# Designing a helical minibinder against Avd

Target, the bacterial diversity-generating retroelement protein Avd: MSNKEIKIIPVLYDLILWYSPKISQYPKKFKYTIGDRITNSMLEILETVIEAKYSSDQKSDFLRKANLHLEKLRFLVRLSKDLQCISIKSFEYAANKINEIGRMIGGWEKYSRQKENGQKI

Starting binder, a 90-residue design with three helices: GFEEKYESLAKKSFKAAANVEKYLETNPDSKEAVDALNDLLEVLGAKIDLMEEIKANGEDSEDLEYYLSQLKKLKKAFEKAAERFAKALQ

The two are predicted to dock like this:
């Protein structure tokens, strides 16, 4: 890929597919607790980003929700590393992708909020 | 082999996901957006079928069953989106 600006949905989709087999290898006591929460957080981000793309006038609200789920995901991925459910290399890859998604969500939220406020009253 | 099929499906699904975002951003109430979602669903279905084939051929495990459940959850999320967008076209 020669394009520096990677889209949110394909990056998040790729992260979900990359992470899912990692979770399947978690110790059982963490797989169905922390692992399930990681999956649910990624899916909440995905669904909320799709809603933001579809929305004409509430994009910033959806993107703020997506960012809250992203912060939860960041914590759970860090916790997975601290509990030795994933390697430091896997944690660094996931953290870098989460940061990349966070920058895209944050920039898009800021832009959308300004547009929505500028078009009110 | 399996690894080659999996990597081919991964490339197809990444392209399909990029198309979903493209059409949602430019024309979210369009047939093209729904078609992109359906293309992605087809590729996800193919990935699930590949994993089910592995399971049926005696490589079944709790880890594989867990991974299958995760793929099905992801597919369900896009099915929900496709249903919503198809309704909007009516």
């Amino acid at each position: 890929m020669s394009n520096k600006e990677i889209k949110i949905i394909p990056v998040l989709y790729d992260l979900i597919l990359w992470y899912s087999p990692k979770i399947s290898q978690y110790p059982k006591k963490f797989k169905y607790t922390i692992g399930d929460r990681i999956t649910n957080s990624m899916l909440e981000i995905l669904e909320t980003v799709i809603e933001a793309k579809y929305s004409s006038d509430q994009k910033s609200d959806f993107l703020r929700k997506a960012n809250l789920h992203l912060e939860k995901l960041r914590f759970l991925v860090r916790l997975s590393k601290d509990l030795q459910c994933i390697s430091i290399k896997s944690f660094e890859y996931a953290a870098n992708k989460i940061n990349e998604i966070g920058r895209m969500i944050g920039g898009w939220e800021k832009y959308s909020r300004q547009k929505e406020n500028g078009q009110k009253i | 082999g399996f690894e080659e099929k999996y990597e081919s499906l991964a490339k197809k699904s990444f392209k399909a996901a990029a198309n979903v975002e493209k059409y949602l951003e430019t024309n979210p109430d369009s047939k093209e957006a729904v078609d992109a979602l359906n293309d992605l669903l087809e590729v996800l279905g193919a990935k699930i079928d590949l994993m089910e084939e592995i399971k049926a051929n005696g490589e079944d495990s709790e880890d594989l069953e867990y991974y299958l459940s995760q793929l099905k959850k992801l597919k369900k999320a896009f099915e929900k989106a496709a249903e919503r967008f198809a309704k909007a076209l009516q």

The site on Avd is mostly helical. It runs from a loop containing Lys7, along Ile9, Pro10, Tyr13, Leu17 and Ser24, to a neighbouring surface bearing Leu43, Leu46, Glu47, Ile50, Lys53 and Tyr54.

All structures and binding effects described here come from computation, with no experimental measurement. Each round edits the binder and compares the result with the reference, the best design up to that point.

## Round 1

What happens when Asn19Glu, Lys55Glu, Leu68Ala and Ala77Asp are made together?

Prediction: The variant ranks far lower, with no reliable binding pose. Of these binder positions, only Ala77 has a steady contact, against target Glu47. An aspartate there could repel that glutamate, but the other edits might disturb the fold, so the cause remains open.

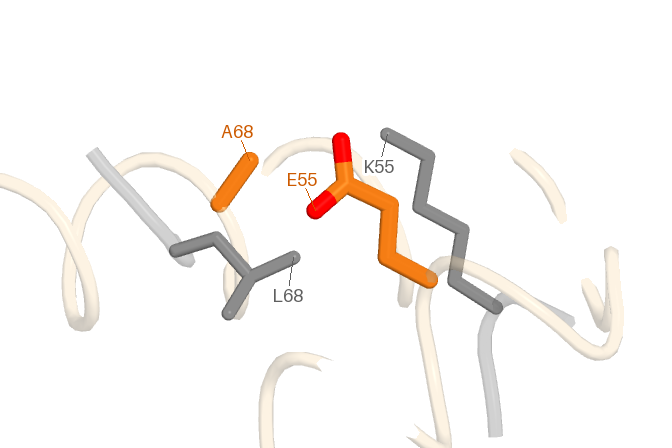
Lys55Glu and Leu68Ala overlaid on the reference pose, with old side chains gray and new ones orange; target residues, blue in close-ups, are too distant to appear. Here and below, any dashes link polar atoms that lie close in one sampled model; some don't hold up in repeat predictions, and the text doesn't count them.

## Round 2

How does Ala77Ile, in helix 3, affect the design?

Prediction: The effect is strongly positive, and this becomes the reference. Alanine reaches only target Glu47, whereas isoleucine also packs against Leu43 and Leu46. The larger branched side chain probably buries a hydrophobic patch that alanine leaves uncovered. Elsewhere, binder Glu21 gains a hydrogen bond to the backbone of target Lys7.

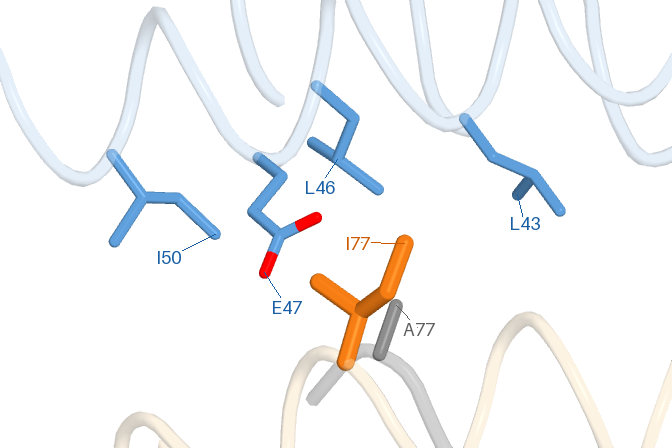
Ala77Ile with target Leu43, Leu46, Glu47 and Ile50.

## Round 3

What follows from combining Pro28Gln, Leu40Lys, Tyr66Trp and Ile77Met?

Prediction: The design ranks much lower and cannot be placed confidently on Avd. All four original residues touch the target: Pro28 at Tyr54, Leu40 at Tyr13, Tyr66 around Ile23 and Tyr32, and Ile77 at the leucine patch. Burying a lysine at position 40 could be costly, although no edit can be singled out.

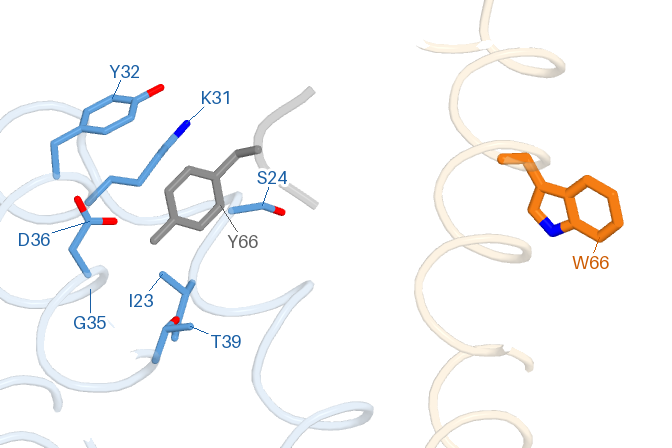
Tyr66Trp overlaid on the reference pose, near target Ile23, Ser24, Lys31, Tyr32 and Asp36.

## Round 4

Where do Ala36Ile, Leu44Tyr, Lys47Ala and Ala82Lys leave the binder?

Prediction: Far lower in the ranking, without a dependable pose. In the reference, binder Leu44 rests on target Tyr13 and Lys47 grazes Leu17, while both alanines lack steady target contacts. Three edits add bulk, which may crowd the helical bundle or the interface.

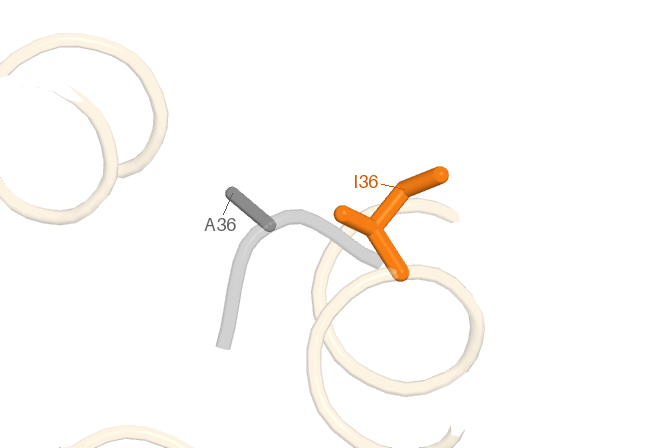
Ala36Ile overlaid on the reference pose, with no target residue near enough to draw.

## Round 5

What is the joint effect of Glu21Met, Tyr67Glu, Leu74Asn and Phe85Ala?

Prediction: It is strongly negative, and no convincing complex forms. Binder Glu21 normally hydrogen-bonds to the target backbone at Lys7, Ile8 and Ile9 and forms a salt bridge with Lys53, roles methionine cannot fill. The other edits replace side chains that cover target Ser20 and Pro21 (Tyr67), the patch around Leu17 (Leu74) and Tyr54 (Phe85). Any of these losses could matter.

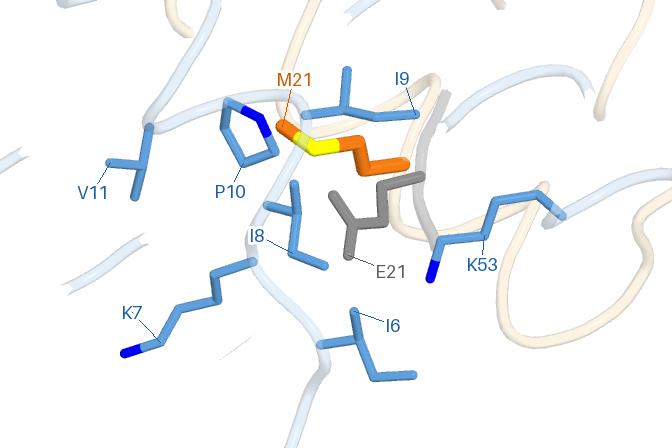
Glu21Met overlaid on the reference pose, near target Ile6 through Val11 and Lys53.

## Round 6

Does Glu62Asp, early in helix 3, change the ranking?

Prediction: The effect is essentially neutral, so the reference stays. The shorter acid keeps the salt bridge to target Lys28 but gives up packing and a hydrogen bond with Tyr32. Those two contacts appear to contribute little.

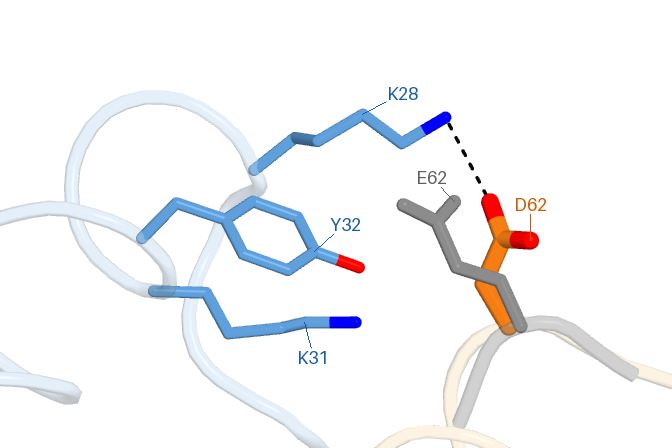
Glu62Asp with target Lys28, Lys31 and Tyr32.

## Round 7

How does the binder respond to Glu21Phe in helix 1?

Prediction: It ranks far lower. The ring packs against target Ile9 and Pro10, but the backbone hydrogen bonds and the Lys53 salt bridge disappear. A carboxylate can accept hydrogen bonds from exposed backbone amides while pairing with a lysine, and hydrophobic contact seems a poor substitute here.

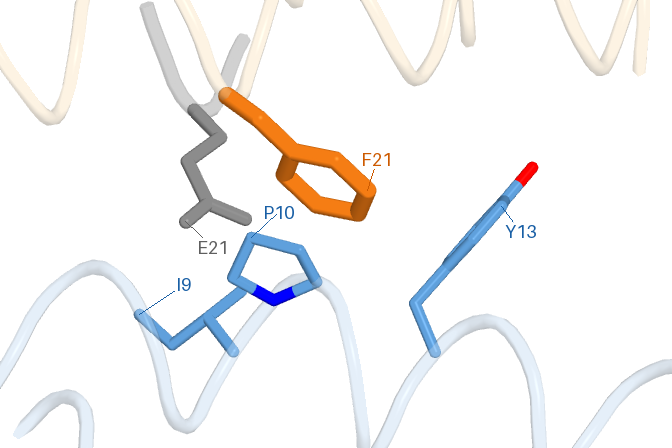
Glu21Phe with target Ile9, Pro10 and Tyr13, the earlier binder overlaid on the new pose.

## Round 8

What does Asp63Ala do in helix 3?

Prediction: The effect is positive, and the edit is carried forward. Aspartate touches target Ser24 and pairs with Lys31; alanine instead rests on Pro21. Other contacts shift too: binder Lys47 gains a hydrogen bond to target Tyr13, while Ala17 and Leu40 lose contact with that ring. Alanine favors helices and may let the binder settle more comfortably, outweighing the lost salt bridge.

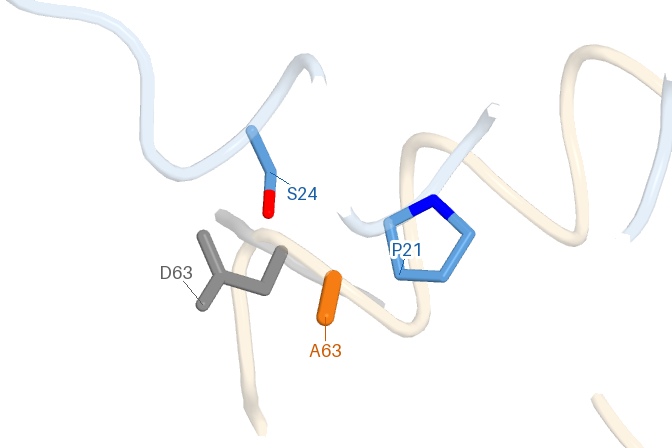
Asp63Ala with target Pro21 and Ser24, the earlier binder overlaid on the new pose.

## Round 9

What comes of Lys73Leu, midway along helix 3?

Prediction: The ranking barely moves, and Lys73 stays. Both side chains pack against target Leu43. Lysine's hydrocarbon stem probably already supplies the nonpolar contact that leucine offers.

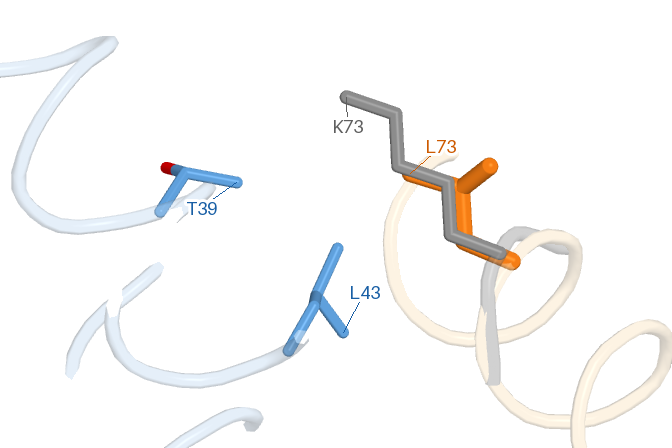
Lys73Leu with target Thr39 and Leu43.

## Round 10

How do Glu21Gln, Leu24Ala, Phe85Trp and Ala88Gly fare together?

Prediction: Their effect is strongly negative, leaving the pose uncertain. Binder Glu21 and Leu24 both engage target Lys53, so these edits remove its partner charge and trim its packing. Phe85 lies on target Ile50 and Tyr54, where tryptophan may fit poorly, and Ala88 only brushes Tyr54. The individual contributions cannot be separated.

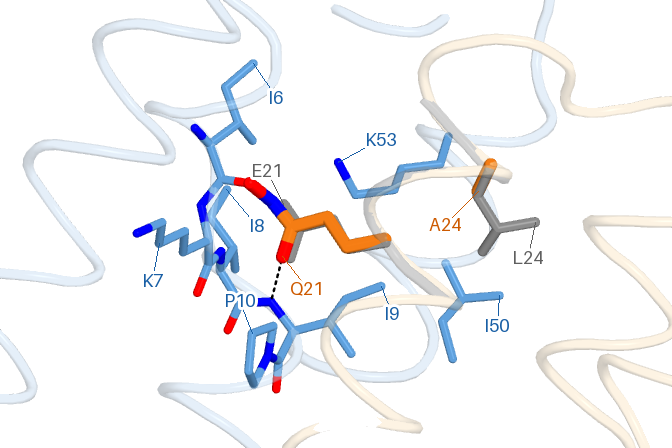
Glu21Gln and Leu24Ala with target Ile6 through Pro10, Ile50 and Lys53.

## Round 11

What does Glu21Phe do now that the reference carries Ala63?

Prediction: Again the variant ranks much lower. The ring now meets target Ile6, Ile8 and Ile9, still without glutamate's hydrogen bonds or salt bridge. New polar contacts elsewhere, including binder Lys80 with target Glu47, fail to compensate. The same result in two backgrounds suggests that glutamate's polar network is central.

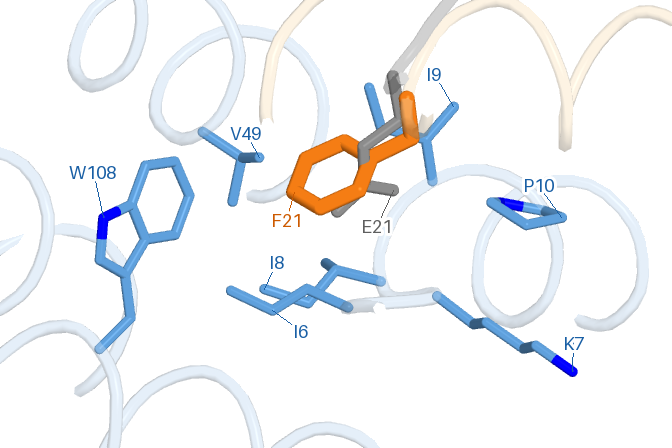
Glu21Phe with target Ile6 through Pro10, Val49 and Trp108.

## Round 12

What is the effect of Ala18Lys in helix 1?

Prediction: It is positive, making this the new reference. Like alanine, lysine packs against target Pro10, and it forms no salt bridge. Binder Ala17 regains contact with target Tyr13, while Pro28 leaves Tyr54. The longer side chain may cover the proline better, but the contacts do not clearly explain the gain.

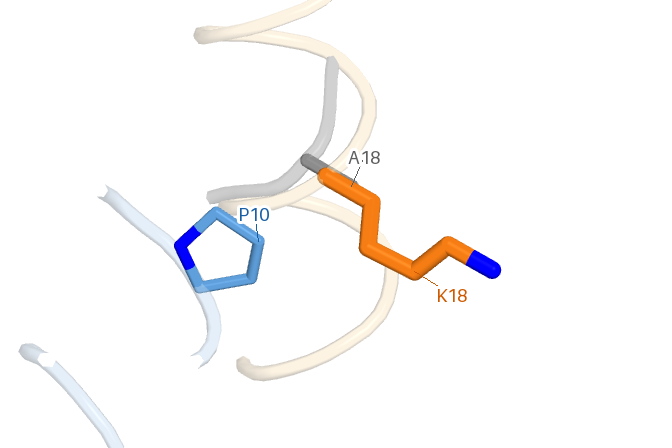
Ala18Lys with target Pro10.

## Round 13

How does Leu74Phe, in helix 3, compare with the reference?

Prediction: It ranks far lower. Phenylalanine keeps leucine's contacts with target Tyr13, Ile16 and Leu17 and adds Leu43 and Leu46. However, binder Lys47 loses its hydrogen bond to Tyr13, and Ala17 and Glu62 lose packing contacts. The rigid ring may be too large for this spot and shift the binder, so touching more residues need not mean fitting better.

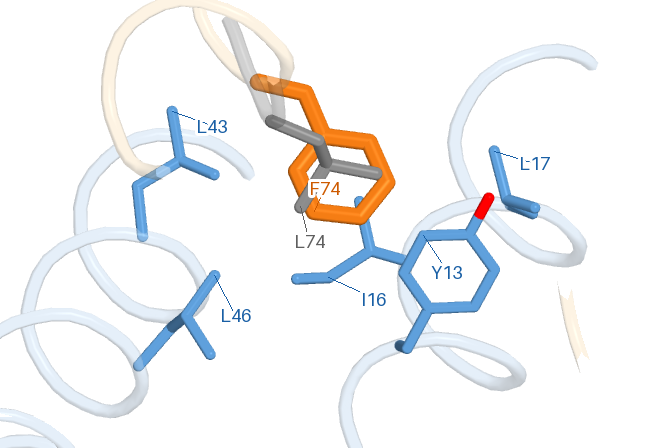
Leu74Phe with target Tyr13, Ile16, Leu17, Leu43 and Leu46.

## Round 14

What results from Ser13Gly, Leu44Ile, Tyr66Asn and Arg84Lys as a set?

Prediction: The variant ranks higher, and all four edits enter the reference. Binder Ile44 keeps the packing on target Tyr13, and Lys84 preserves both the Glu51 salt bridge and the Tyr54 contact. Gly13 gives up serine's hydrogen bond to Tyr13, while binder Leu40 returns to that ring. Asn66 only skims the target surface around Ile23 and Ser24 that tyrosine covered. Smaller side chains may ease the fit, but no single edit can take the credit.

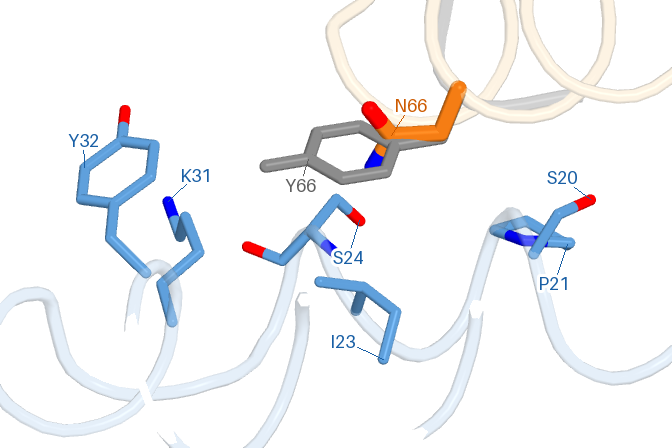
Tyr66Asn with target Ser20, Pro21, Ile23, Ser24, Lys31 and Tyr32.

## Round 15

What happens with Ala81Val, further along helix 3?

Prediction: The effect is negative. Valine packs against target Ile50, which alanine scarcely reaches, but binder Phe78 loses its contact with Ile9. The branched side chain may displace its neighbour, and valine also suits helices less well than alanine.

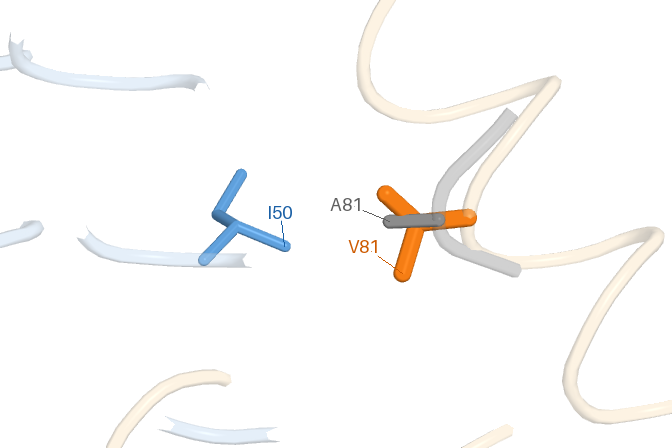
Ala81Val with target Ile50.

## Round 16

How does helix 1 respond to Gly13Pro, Phe14Met, Glu21Ala and Leu24Met?

Prediction: The design ranks far lower, with no trustworthy pose. Proline can break a helix, and alanine cannot sustain Glu21's polar network. The methionines replace residues that pack on target Pro10 and Asp14 (Phe14) and Lys53 (Leu24). Several causes are plausible.

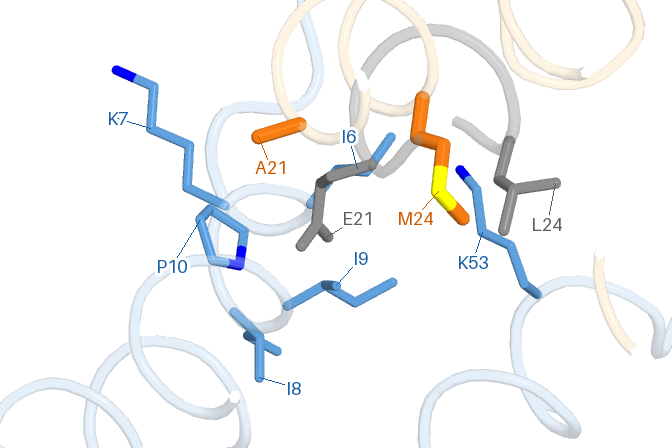
Glu21Ala and Leu24Met with target Ile6 through Pro10 and Lys53.

## The resulting design

The best design is the reference from round 14, carrying Ser13Gly, Ala18Lys, Leu44Ile, Asp63Ala, Tyr66Asn, Ala77Ile and Arg84Lys. It ranks far higher than the start, and its interface is predicted with confidence.

Final sequence: GFEEKYESLAKKGFKAAKNVEKYLETNPDSKEAVDALNDLLEVIGAKIDLMEEIKANGEDSEALENYLSQLKKLKKIFEKAAEKFAKALQ

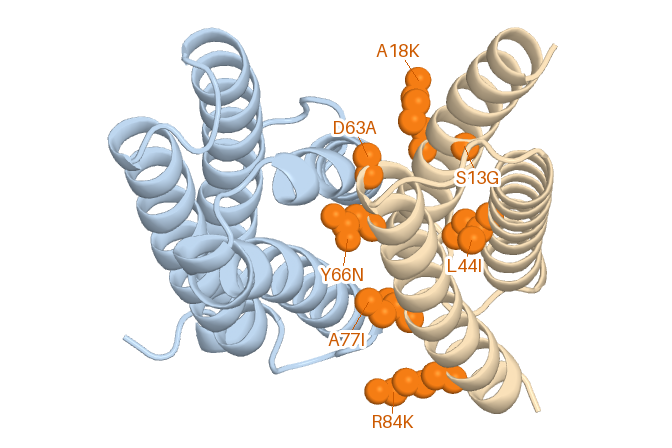
The final complex, with Avd pale blue, the binder pale orange and side chains that differ from the start as orange spheres.

## What Avd wants from a binder

The predictions favor glutamate at binder position 21, linking the target's Ile8 and Ile9 backbone with Lys53. Every variant replacing it ranks far lower, though only phenylalanine is tested alone.

They also favor hydrophobic side chains of the appropriate size along helix 3: isoleucine at 77 against target Leu43 and Leu46, leucine at 74 against Tyr13, Ile16 and Leu17, and alanine at 81 beside Ile50. In the model, binder Phe14, Phe78 and Phe85 extend the packing, Leu40, Ile44 and Lys47 surround target Tyr13, and Lys84 pairs with Glu51, although none is varied in isolation.

Alanine at 63 and lysine at 18 each improve predicted binding, while positions 62 and 73 tolerate the substitutions tried. The predictions argue against trading Glu21's polar bonds for hydrophobic contact, and against the extra bulk of phenylalanine at 74 or valine at 81.